Designing a minibinder against a SegE-like GIY-YIG protein

The target is the putative endonuclease SegE-like GIY-YIG domain-containing protein.

Target sequence: MNEWQYSPDWSEDELLDGSSVGFVYLFQFEDGYYIGVKQIWKGVKDCTKLTGAEKENGWRGYKTSSKKVQSMIDSGLNYTRTILWGFETMTEANYVESFLILTHSLAENILNKAMMTKCRIPNNTQKRKLKGIIRTIEEWLGNM

Starting binder: SQEALAAKLERRMRRARVYMSGVDEDASPAEVRAIAREYAERLIRELPYSGYTVEEAVEVLLQ

Co-folded model of the target and the binder:
């Protein structure tokens, strides 16, 4: 399993410093890419509720929920996996994942086959924050 | 140390500038400053011994 790479605004230390409960990520292969979300801490969906005693939610070796992507990894295809942004709440993380999957869903090389979206529309403060995050992620994706 | 806390705050301010980039282009300078102050106040509350004042953090976020 290749090590997680991080977008320029992030590192493992920053992901784990108590400011994030989940992250949006990218798996990238020569001929396709997959966008996903992962919760960092079992049972905690808002970073203000972290106590420091939480158990990790298997994120370090995570291969996505996609059987196709898991098969591509297991068959030995070259890939990278990148944590794009860490989020203070899972509501925010789920929204951004859904947004990115939807807006990229018509790309010929997207590997996502479905999206299950029950996500709350962000409040006005979160809207500004998430617009900035999405713009930064999209700029990074466009330069890859 | 204060130096380590300042470095941590500076990294968090870099991320907050990303959040600031989502403010509408039509927002007034006063509105932009008020939003920056909200982020700055939270950051200083979370990292109170960094050596930064709220006013200094506001100016960093407005760059």
């Amino acid at each position: 399993m290749n090590e997680w790479q991080y977008s320029p605004d992030w590192s493992e230390d920053e992901l784990l410093d108590g400011s994030s409960v989940g992250f949006v990520y990218l798996f990238q292969f020569e001929d396709g890419y997959y966008i996903g979300v992962k919760q960092i801490w079992k049972g905690v969906k808002d970073c203000t509720k972290l106590t420091g005693a939480e158990k990790e939610n298997g994120w370090r070796g995570y291969k996505t929920s996609s059987k196709k992507v898991q098969s591509m990894i297991d068959s030995g295809l070259n890939y990278t996996r990148t944590i794009l942004w860490g989020f203070e709440t899972m509501t925010e993380a789920n929204y951004v994942e859904s947004f990115l999957i939807l807006t990229h869903s018509l790309a010929e090389n997207i590997l996502n086959k479905a999206m299950m979206t029950k996500c709350r529309i962000p409040n006005n403060t979160q809207k500004r924050k998430l617009k900035g995050i999405i713009r930064t992620i999209e700029e990074w994706l466009g330069n890859m | 140390s204060q130096e380590a806390l300042a470095a941590k705050l500076e990294r968090r301010m870099r991320r907050a500038r990303v959040y600031m980039s989502g403010v509408d282009e039509d927002a007034s300078p006063a509105e932009v400053r008020a939003i920056a102050r909200e982020y700055a106040e939270r950051l200083i509350r979370e990292l109170p011994y960094s050596g930064y004042t709220v006013e200094e953090a506001v100016e960093v976020l407005l760059q």

All structures and binding effects here are model predictions, and experiments might show something different.

What happens when the binder has tryptophan in place of Val18, aspartate in place of Tyr19 and tyrosine in place of Gly22?

Result: These first-helix mutations are predicted to greatly destabilize the complex, leaving no reliable binding arrangement. Val18 and Tyr19 originally cover the target's Trp85 and Ile133, a nonpolar patch that may resist extra bulk or charge. The starting binder remains the parent sequence, the best design so far.

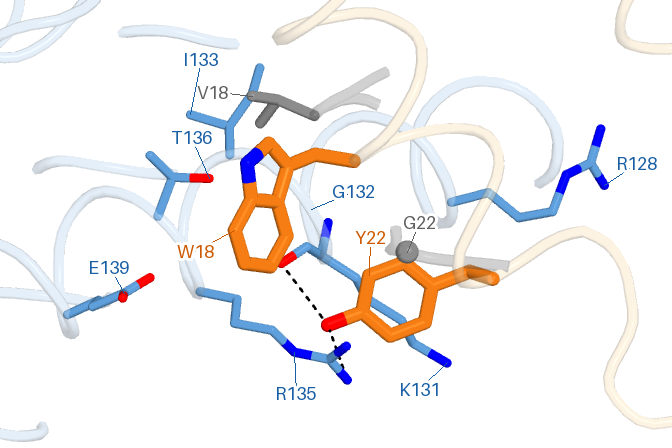
Binder positions 18 and 22 mutated to tryptophan and tyrosine (old side chains gray, new orange), with target residues including Gly132 and Ile133 in blue. In every panel, a dashed line is a polar contact in that particular model; the description keeps to bonds found in a majority of the models.

What about lysine in place of Arg11, tryptophan in place of Ser21 and glutamate in place of Val23?

Result: This candidate is predicted to destabilize the complex and is dropped. Position 11 loses its salt bridge to target Glu14, and position 21 its backbone hydrogen bond to target Arg135. Glu23 finds no lasting partner to compensate.

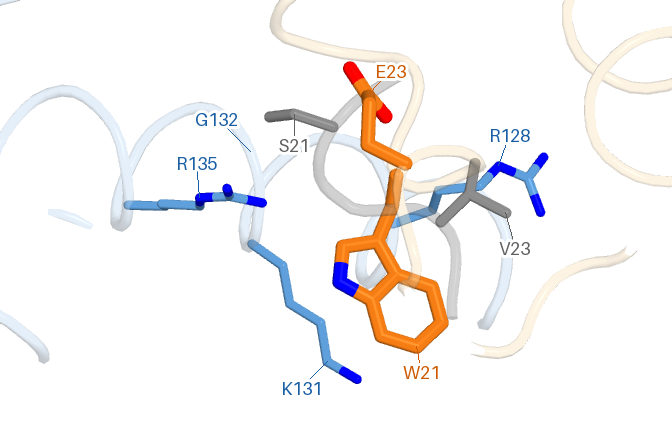
New binder Trp21 and Glu23, with target Arg128 and Arg135.

How does the binder fare with glutamate in place of Arg11 and isoleucine in place of Val23?

Result: The pair is predicted to stabilize the complex, and both mutations enter the parent sequence. Glu11 sits near like charges, target Glu14 and Asp17, while position 23 still only grazes target Arg128. The benefit may be indirect: binder Lys8 and Arg15 now form salt bridges with target Asp17, and Arg15 hydrogen-bonds to target Ser19.

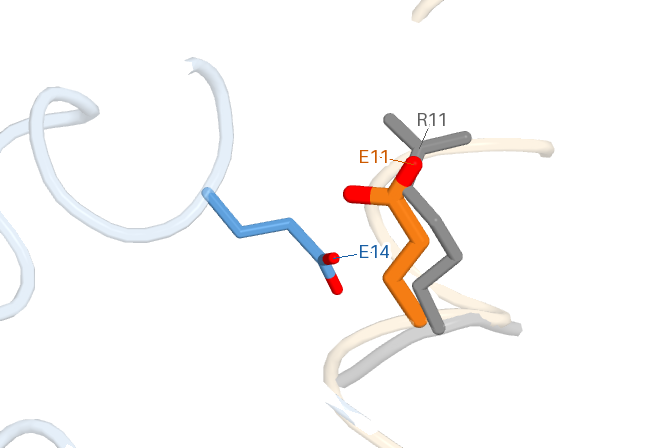
Glutamate in place of binder Arg11, with target Glu14.

What comes of arginine in place of Lys8, tryptophan in place of Ser21 and aspartate in place of Ile35?

Result: The prediction is a severely destabilized complex with no dependable structure. In the parent sequence, which stays, Ile35 on the second helix rests against target Arg128. Losing that nonpolar surface may matter, though no mutation is isolated.

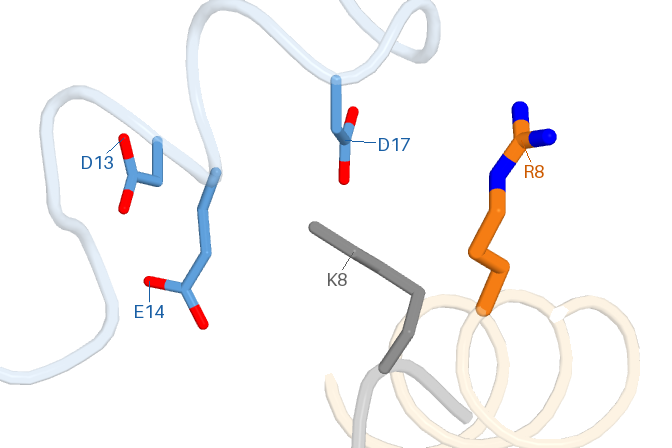
Arginine in place of binder Lys8, with target Asp13, Glu14 and Asp17.

What about glutamate in place of Arg15, asparagine in place of Gly22 and leucine in place of Ile35?

Result: These are predicted to destabilize the complex sharply and are discarded. The binder's placement becomes uncertain. Arg15 normally lies against target Trp10 and Trp85 and pairs with target Asp17, so reversing its charge plausibly turns attraction into repulsion.

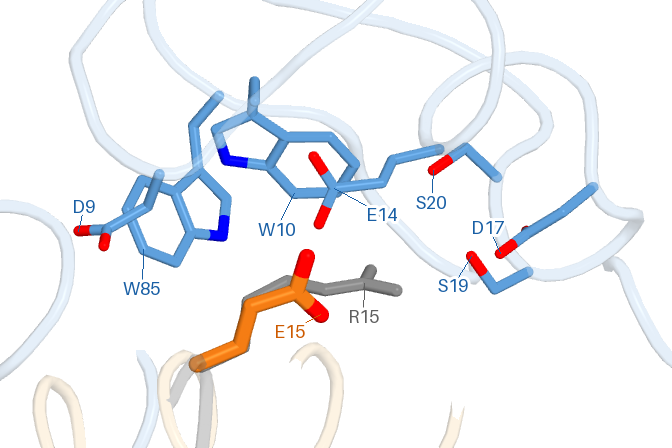
Glutamate in place of binder Arg15, overlaid on the parent's pose, with target Trp10, Asp17 and Trp85.

What follows from phenylalanine in place of Glu11, threonine in place of Asp24 and glutamine in place of Ile35?

Result: Strong destabilization is predicted, so the parent sequence stands. Phe11 touches target Asp9, Trp10 and Glu14, but position 24 in the loop loses its salt bridge to target Lys131, and Gln35 lets go of target Arg128. Binder Lys8 also loses its salt bridge.

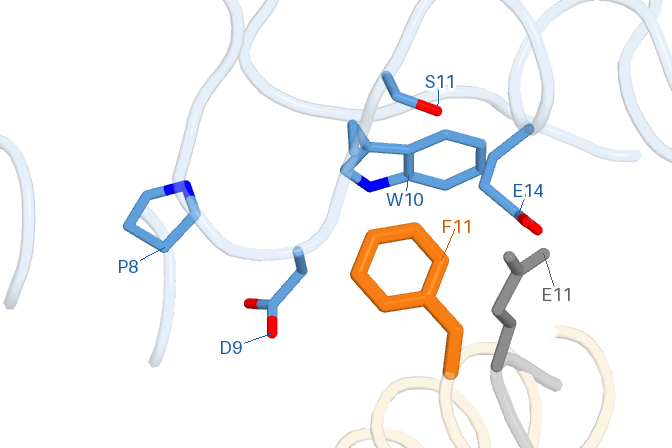
Phenylalanine in place of binder Glu11, with target Asp9, Trp10 and Glu14.

How does the complex respond to phenylalanine in place of Arg15, threonine in place of Val18 and glutamine in place of Gly22?

Result: The candidate is predicted to destabilize it greatly and is set aside. The binder cannot be placed with confidence. Phenylalanine cannot supply Arg15's bonds to target Asp17 and Ser19, and glutamine may be too large where Gly22 passes target Gly132.

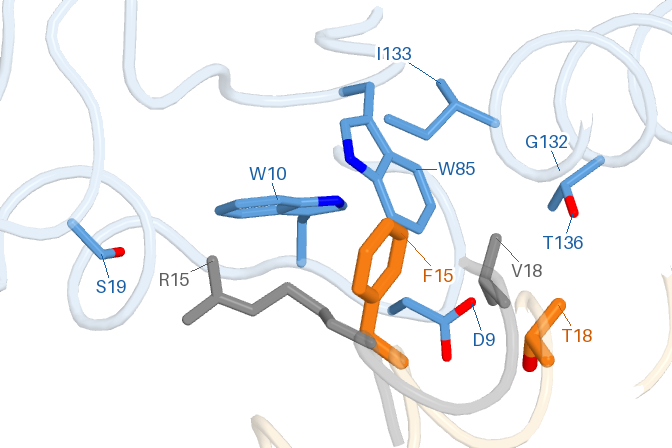
New binder Phe15 and Thr18, overlaid on the parent's pose, with target Trp10, Trp85 and Ile133.

What happens with glutamine in place of Glu11, threonine in place of Val18 and aspartate in place of Glu38?

Result: Predicted stability is about unchanged, and the parent sequence is kept. Gln11 removes a like-charge pairing, while the more polar Thr18 keeps target Trp85 but loses target Ile133, so the effects may cancel. Asp38 gives up only a glancing contact. Since Thr18 is tolerated here, the previous candidate's loss more likely comes from position 15 or 22.

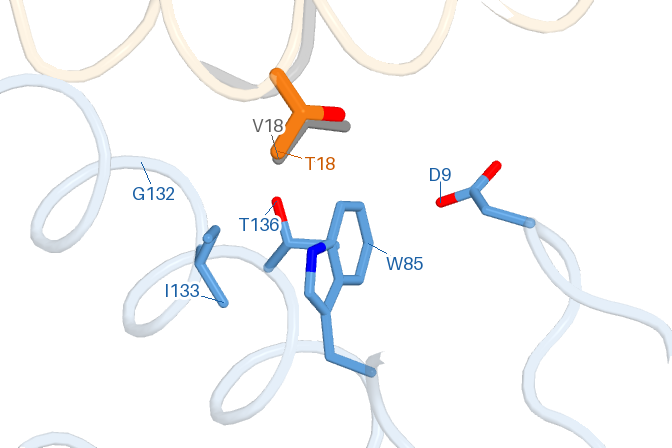
Threonine in place of binder Val18, with target Trp85 and Ile133.

What about threonine in place of Ser21, aspartate in place of Ala27 and glutamine in place of Glu46?

Result: Together they are predicted to stabilize the complex, and all three are carried forward. Each position has little or no contact beforehand. Now Thr21 makes a backbone hydrogen bond to target Arg135, Asp27 in the loop pairs with target Arg128, and Gln46 touches target Cys47 and hydrogen-bonds to target Glu88. A neutral amide probably suits that acidic neighbor better than glutamate does.

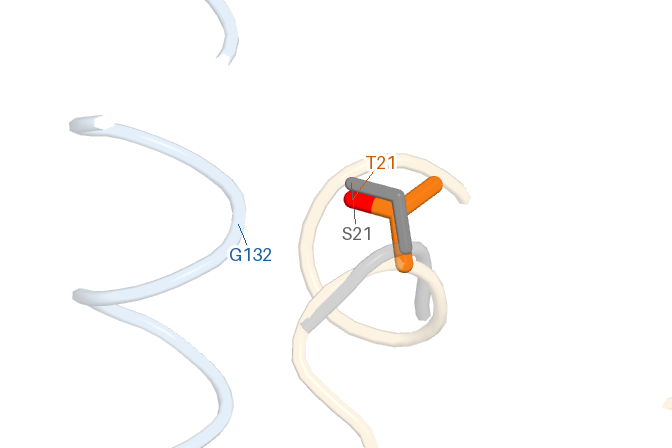
Threonine in place of binder Ser21, with target Gly132.

What comes of phenylalanine in place of Tyr19, asparagine in place of Asp24 and tyrosine in place of Arg45?

Result: This candidate is predicted to stabilize the complex and becomes the parent sequence. Phe19 keeps tyrosine's contacts with target Lys129 and Ile133. Asp24 has by now only a faint contact with target Lys131, whereas Asn24 hydrogen-bonds to it, and binder Gly22 adds a backbone hydrogen bond there. Tyr45 rests on target Thr48, where arginine has no steady partner. Any of these may contribute.

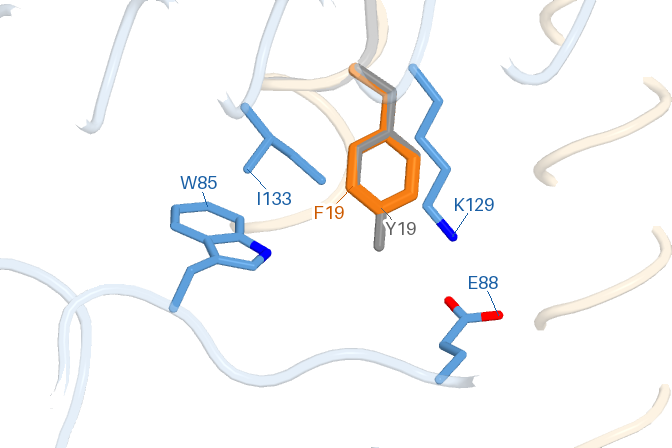
Phenylalanine in place of binder Tyr19, with target Trp85, Lys129 and Ile133.

How does the binder fare with phenylalanine in place of Glu11, tyrosine in place of Phe19 and glutamine in place of Glu38?

Result: The mutations are predicted to destabilize the complex strongly, and none is kept. Phe11 meets target Glu14 and Tyr19 adds target Trp85, but Gln38 loses glutamate's hydrogen bond to target Thr125. Neighboring binder Tyr39 also loses its bonds to the backbone of target Thr125 and Lys129, suggesting a loosened second helix.

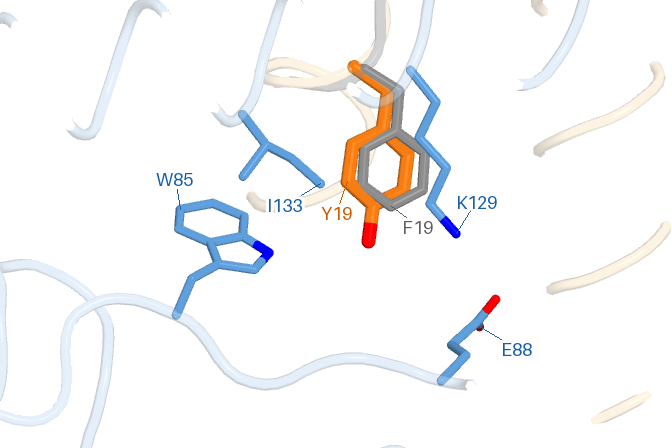
Tyrosine in place of binder Phe19, with target Trp85, Lys129 and Ile133.

What follows from lysine in place of Arg17, tyrosine in place of Phe19 and leucine in place of Ile35?

Result: The complex is predicted to be about as stable as before, so the parent sequence stays. Binder position 17 has no lasting contact either way, Tyr19 keeps phenylalanine's partners, and Leu35 retains target Arg128 while adding target Thr125. These conservative changes appear tolerated, making Tyr19 an unlikely sole cause of the previous loss.

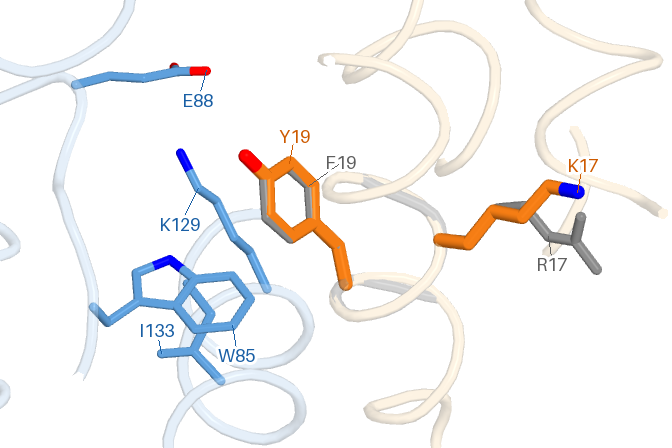
New binder Tyr19 and Lys17, with target Trp85, Lys129 and Ile133.

What about tryptophan in place of Phe19, alanine in place of Gly22 and lysine in place of Asn24?

Result: A large destabilization is predicted, and the candidate is dropped. Trp19 adds target Trp85 and Gly132, and Ala22 meets target Gly132 and Arg135. However, positions 22 and 24 lose their hydrogen bonds to target Lys131, which Lys24 may repel, and binder Val18 leaves target Ile133. Added bulk may shift the helix, at a cost that new loop salt bridges to target Arg135 do not repay.

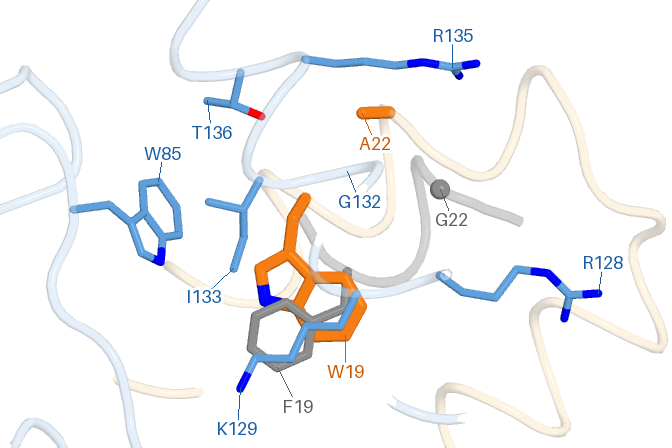
New binder Trp19 and Ala22, with target Trp85, Gly132, Ile133 and Arg135.

What happens with histidine in place of Arg15, isoleucine in place of Phe19 and lysine in place of Arg42?

Result: These are predicted to destabilize the complex and are not retained. His15 still touches target Trp10 and gains a hydrogen bond to the backbone of target Asp9, but lacks arginine's bonds to target Asp17 and Ser19. Lys42 pairs only with target Glu88, whereas arginine also reaches target Asp46. Ile19 keeps the same partners, so the lost arginines are the likelier cause.

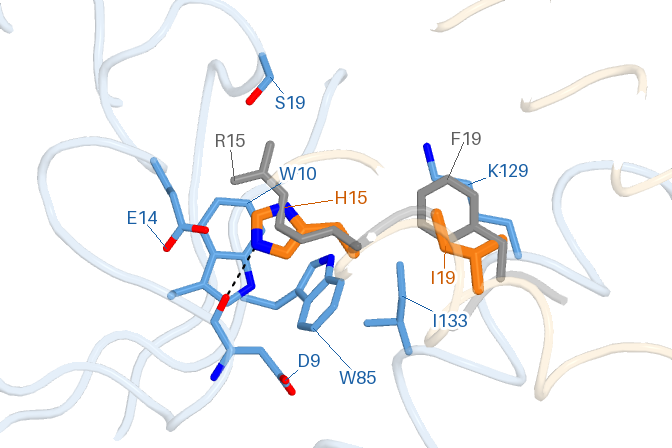
New binder His15 and Ile19, with target Asp9, Trp10, Lys129 and Ile133.

How does the complex respond to phenylalanine in place of Glu11 and leucine in place of Ile35?

Result: The pair is predicted to destabilize it, leaving the parent sequence in place. Phe11 replaces a like-charge encounter with packing against target Glu14, Leu35 adds target Thr125, and binder Gln46 loses target Cys47. These contacts do not clearly explain the outcome. Suspicion falls on Phe11, since every candidate carrying it fares worse, while Leu35 also occurs in a neutral one.

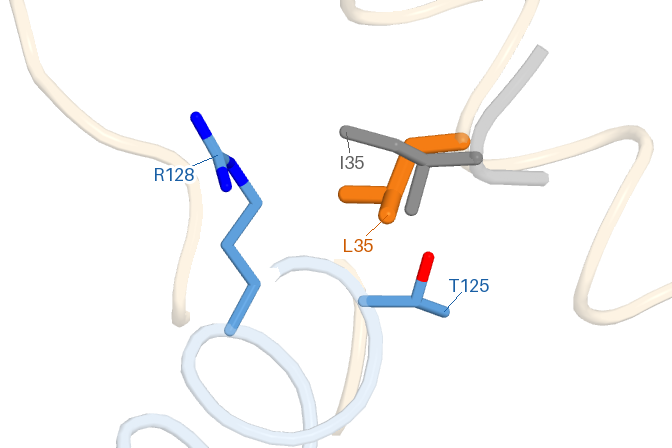
Leucine in place of binder Ile35, with target Thr125 and Arg128.

What comes of glutamine in place of Arg15, aspartate in place of Asn24 and alanine in place of Arg42?

Result: This candidate is predicted to destabilize the complex severely and is discarded. No trustworthy arrangement emerges. Neither glutamine nor alanine can replace the arginines' salt bridges to target Asp17, Asp46 and Glu88. That probably matters more than Asp24, which earlier parent sequences carry.

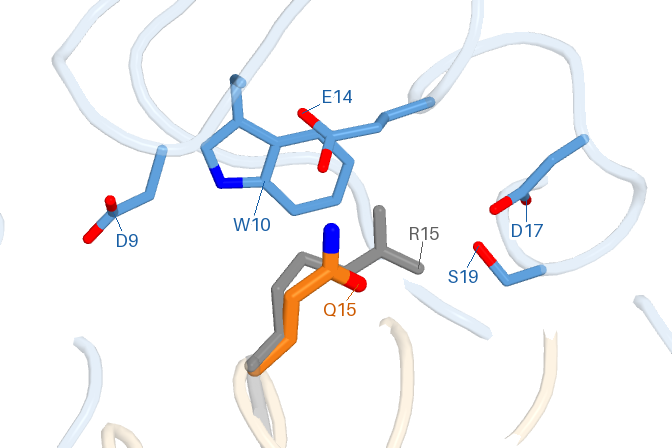
Glutamine in place of binder Arg15, overlaid on the parent's pose, with target Trp10, Asp17 and Ser19.

Which design is best overall?

It carries Glu11, Phe19, Thr21, Ile23, Asn24, Asp27, Tyr45 and Gln46, and is predicted to form a far more stable complex than the starting binder.

Final binder: SQEALAAKLEERMRRARVFMTGINEDDSPAEVRAIAREYAERLIYQLPYSGYTVEEAVEVLLQ

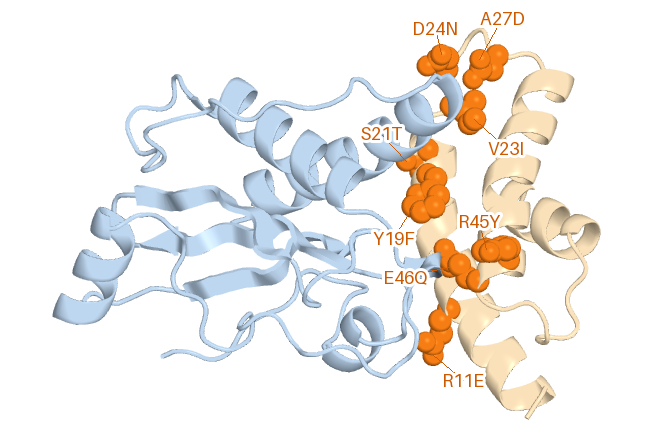
The whole final complex, with the target pale blue, the binder pale orange and side chains that differ from the start as orange spheres.

What does this target want from a binder?

On the first helix, the predictions favor arginine at position 15, which lies against target Trp10 while bonding to target Asp17 and Ser19. They also favor a compact side chain such as valine at 18 and phenylalanine or tyrosine at 19, around target Trp85 and Ile133, followed by a small polar residue at 21 and glycine at 22. In the loop, Asn24 and Asp27 complement target Lys131 and Arg128.

On the second helix, the predictions favor isoleucine or leucine at 35, Glu38 and Tyr39 for hydrogen bonds around target Thr125, and arginine at 42 between target Asp46 and Glu88. Binder Tyr45 and Gln46 extend the interface to target Thr48 and Cys47.

The predictions disfavor replacing Arg15 or Arg42, enlarging Gly22, and placing tryptophan at 18, 19 or 21, phenylalanine at 11 or a polar side chain at 35. Every candidate combines mutations, so each of these preferences is an inference.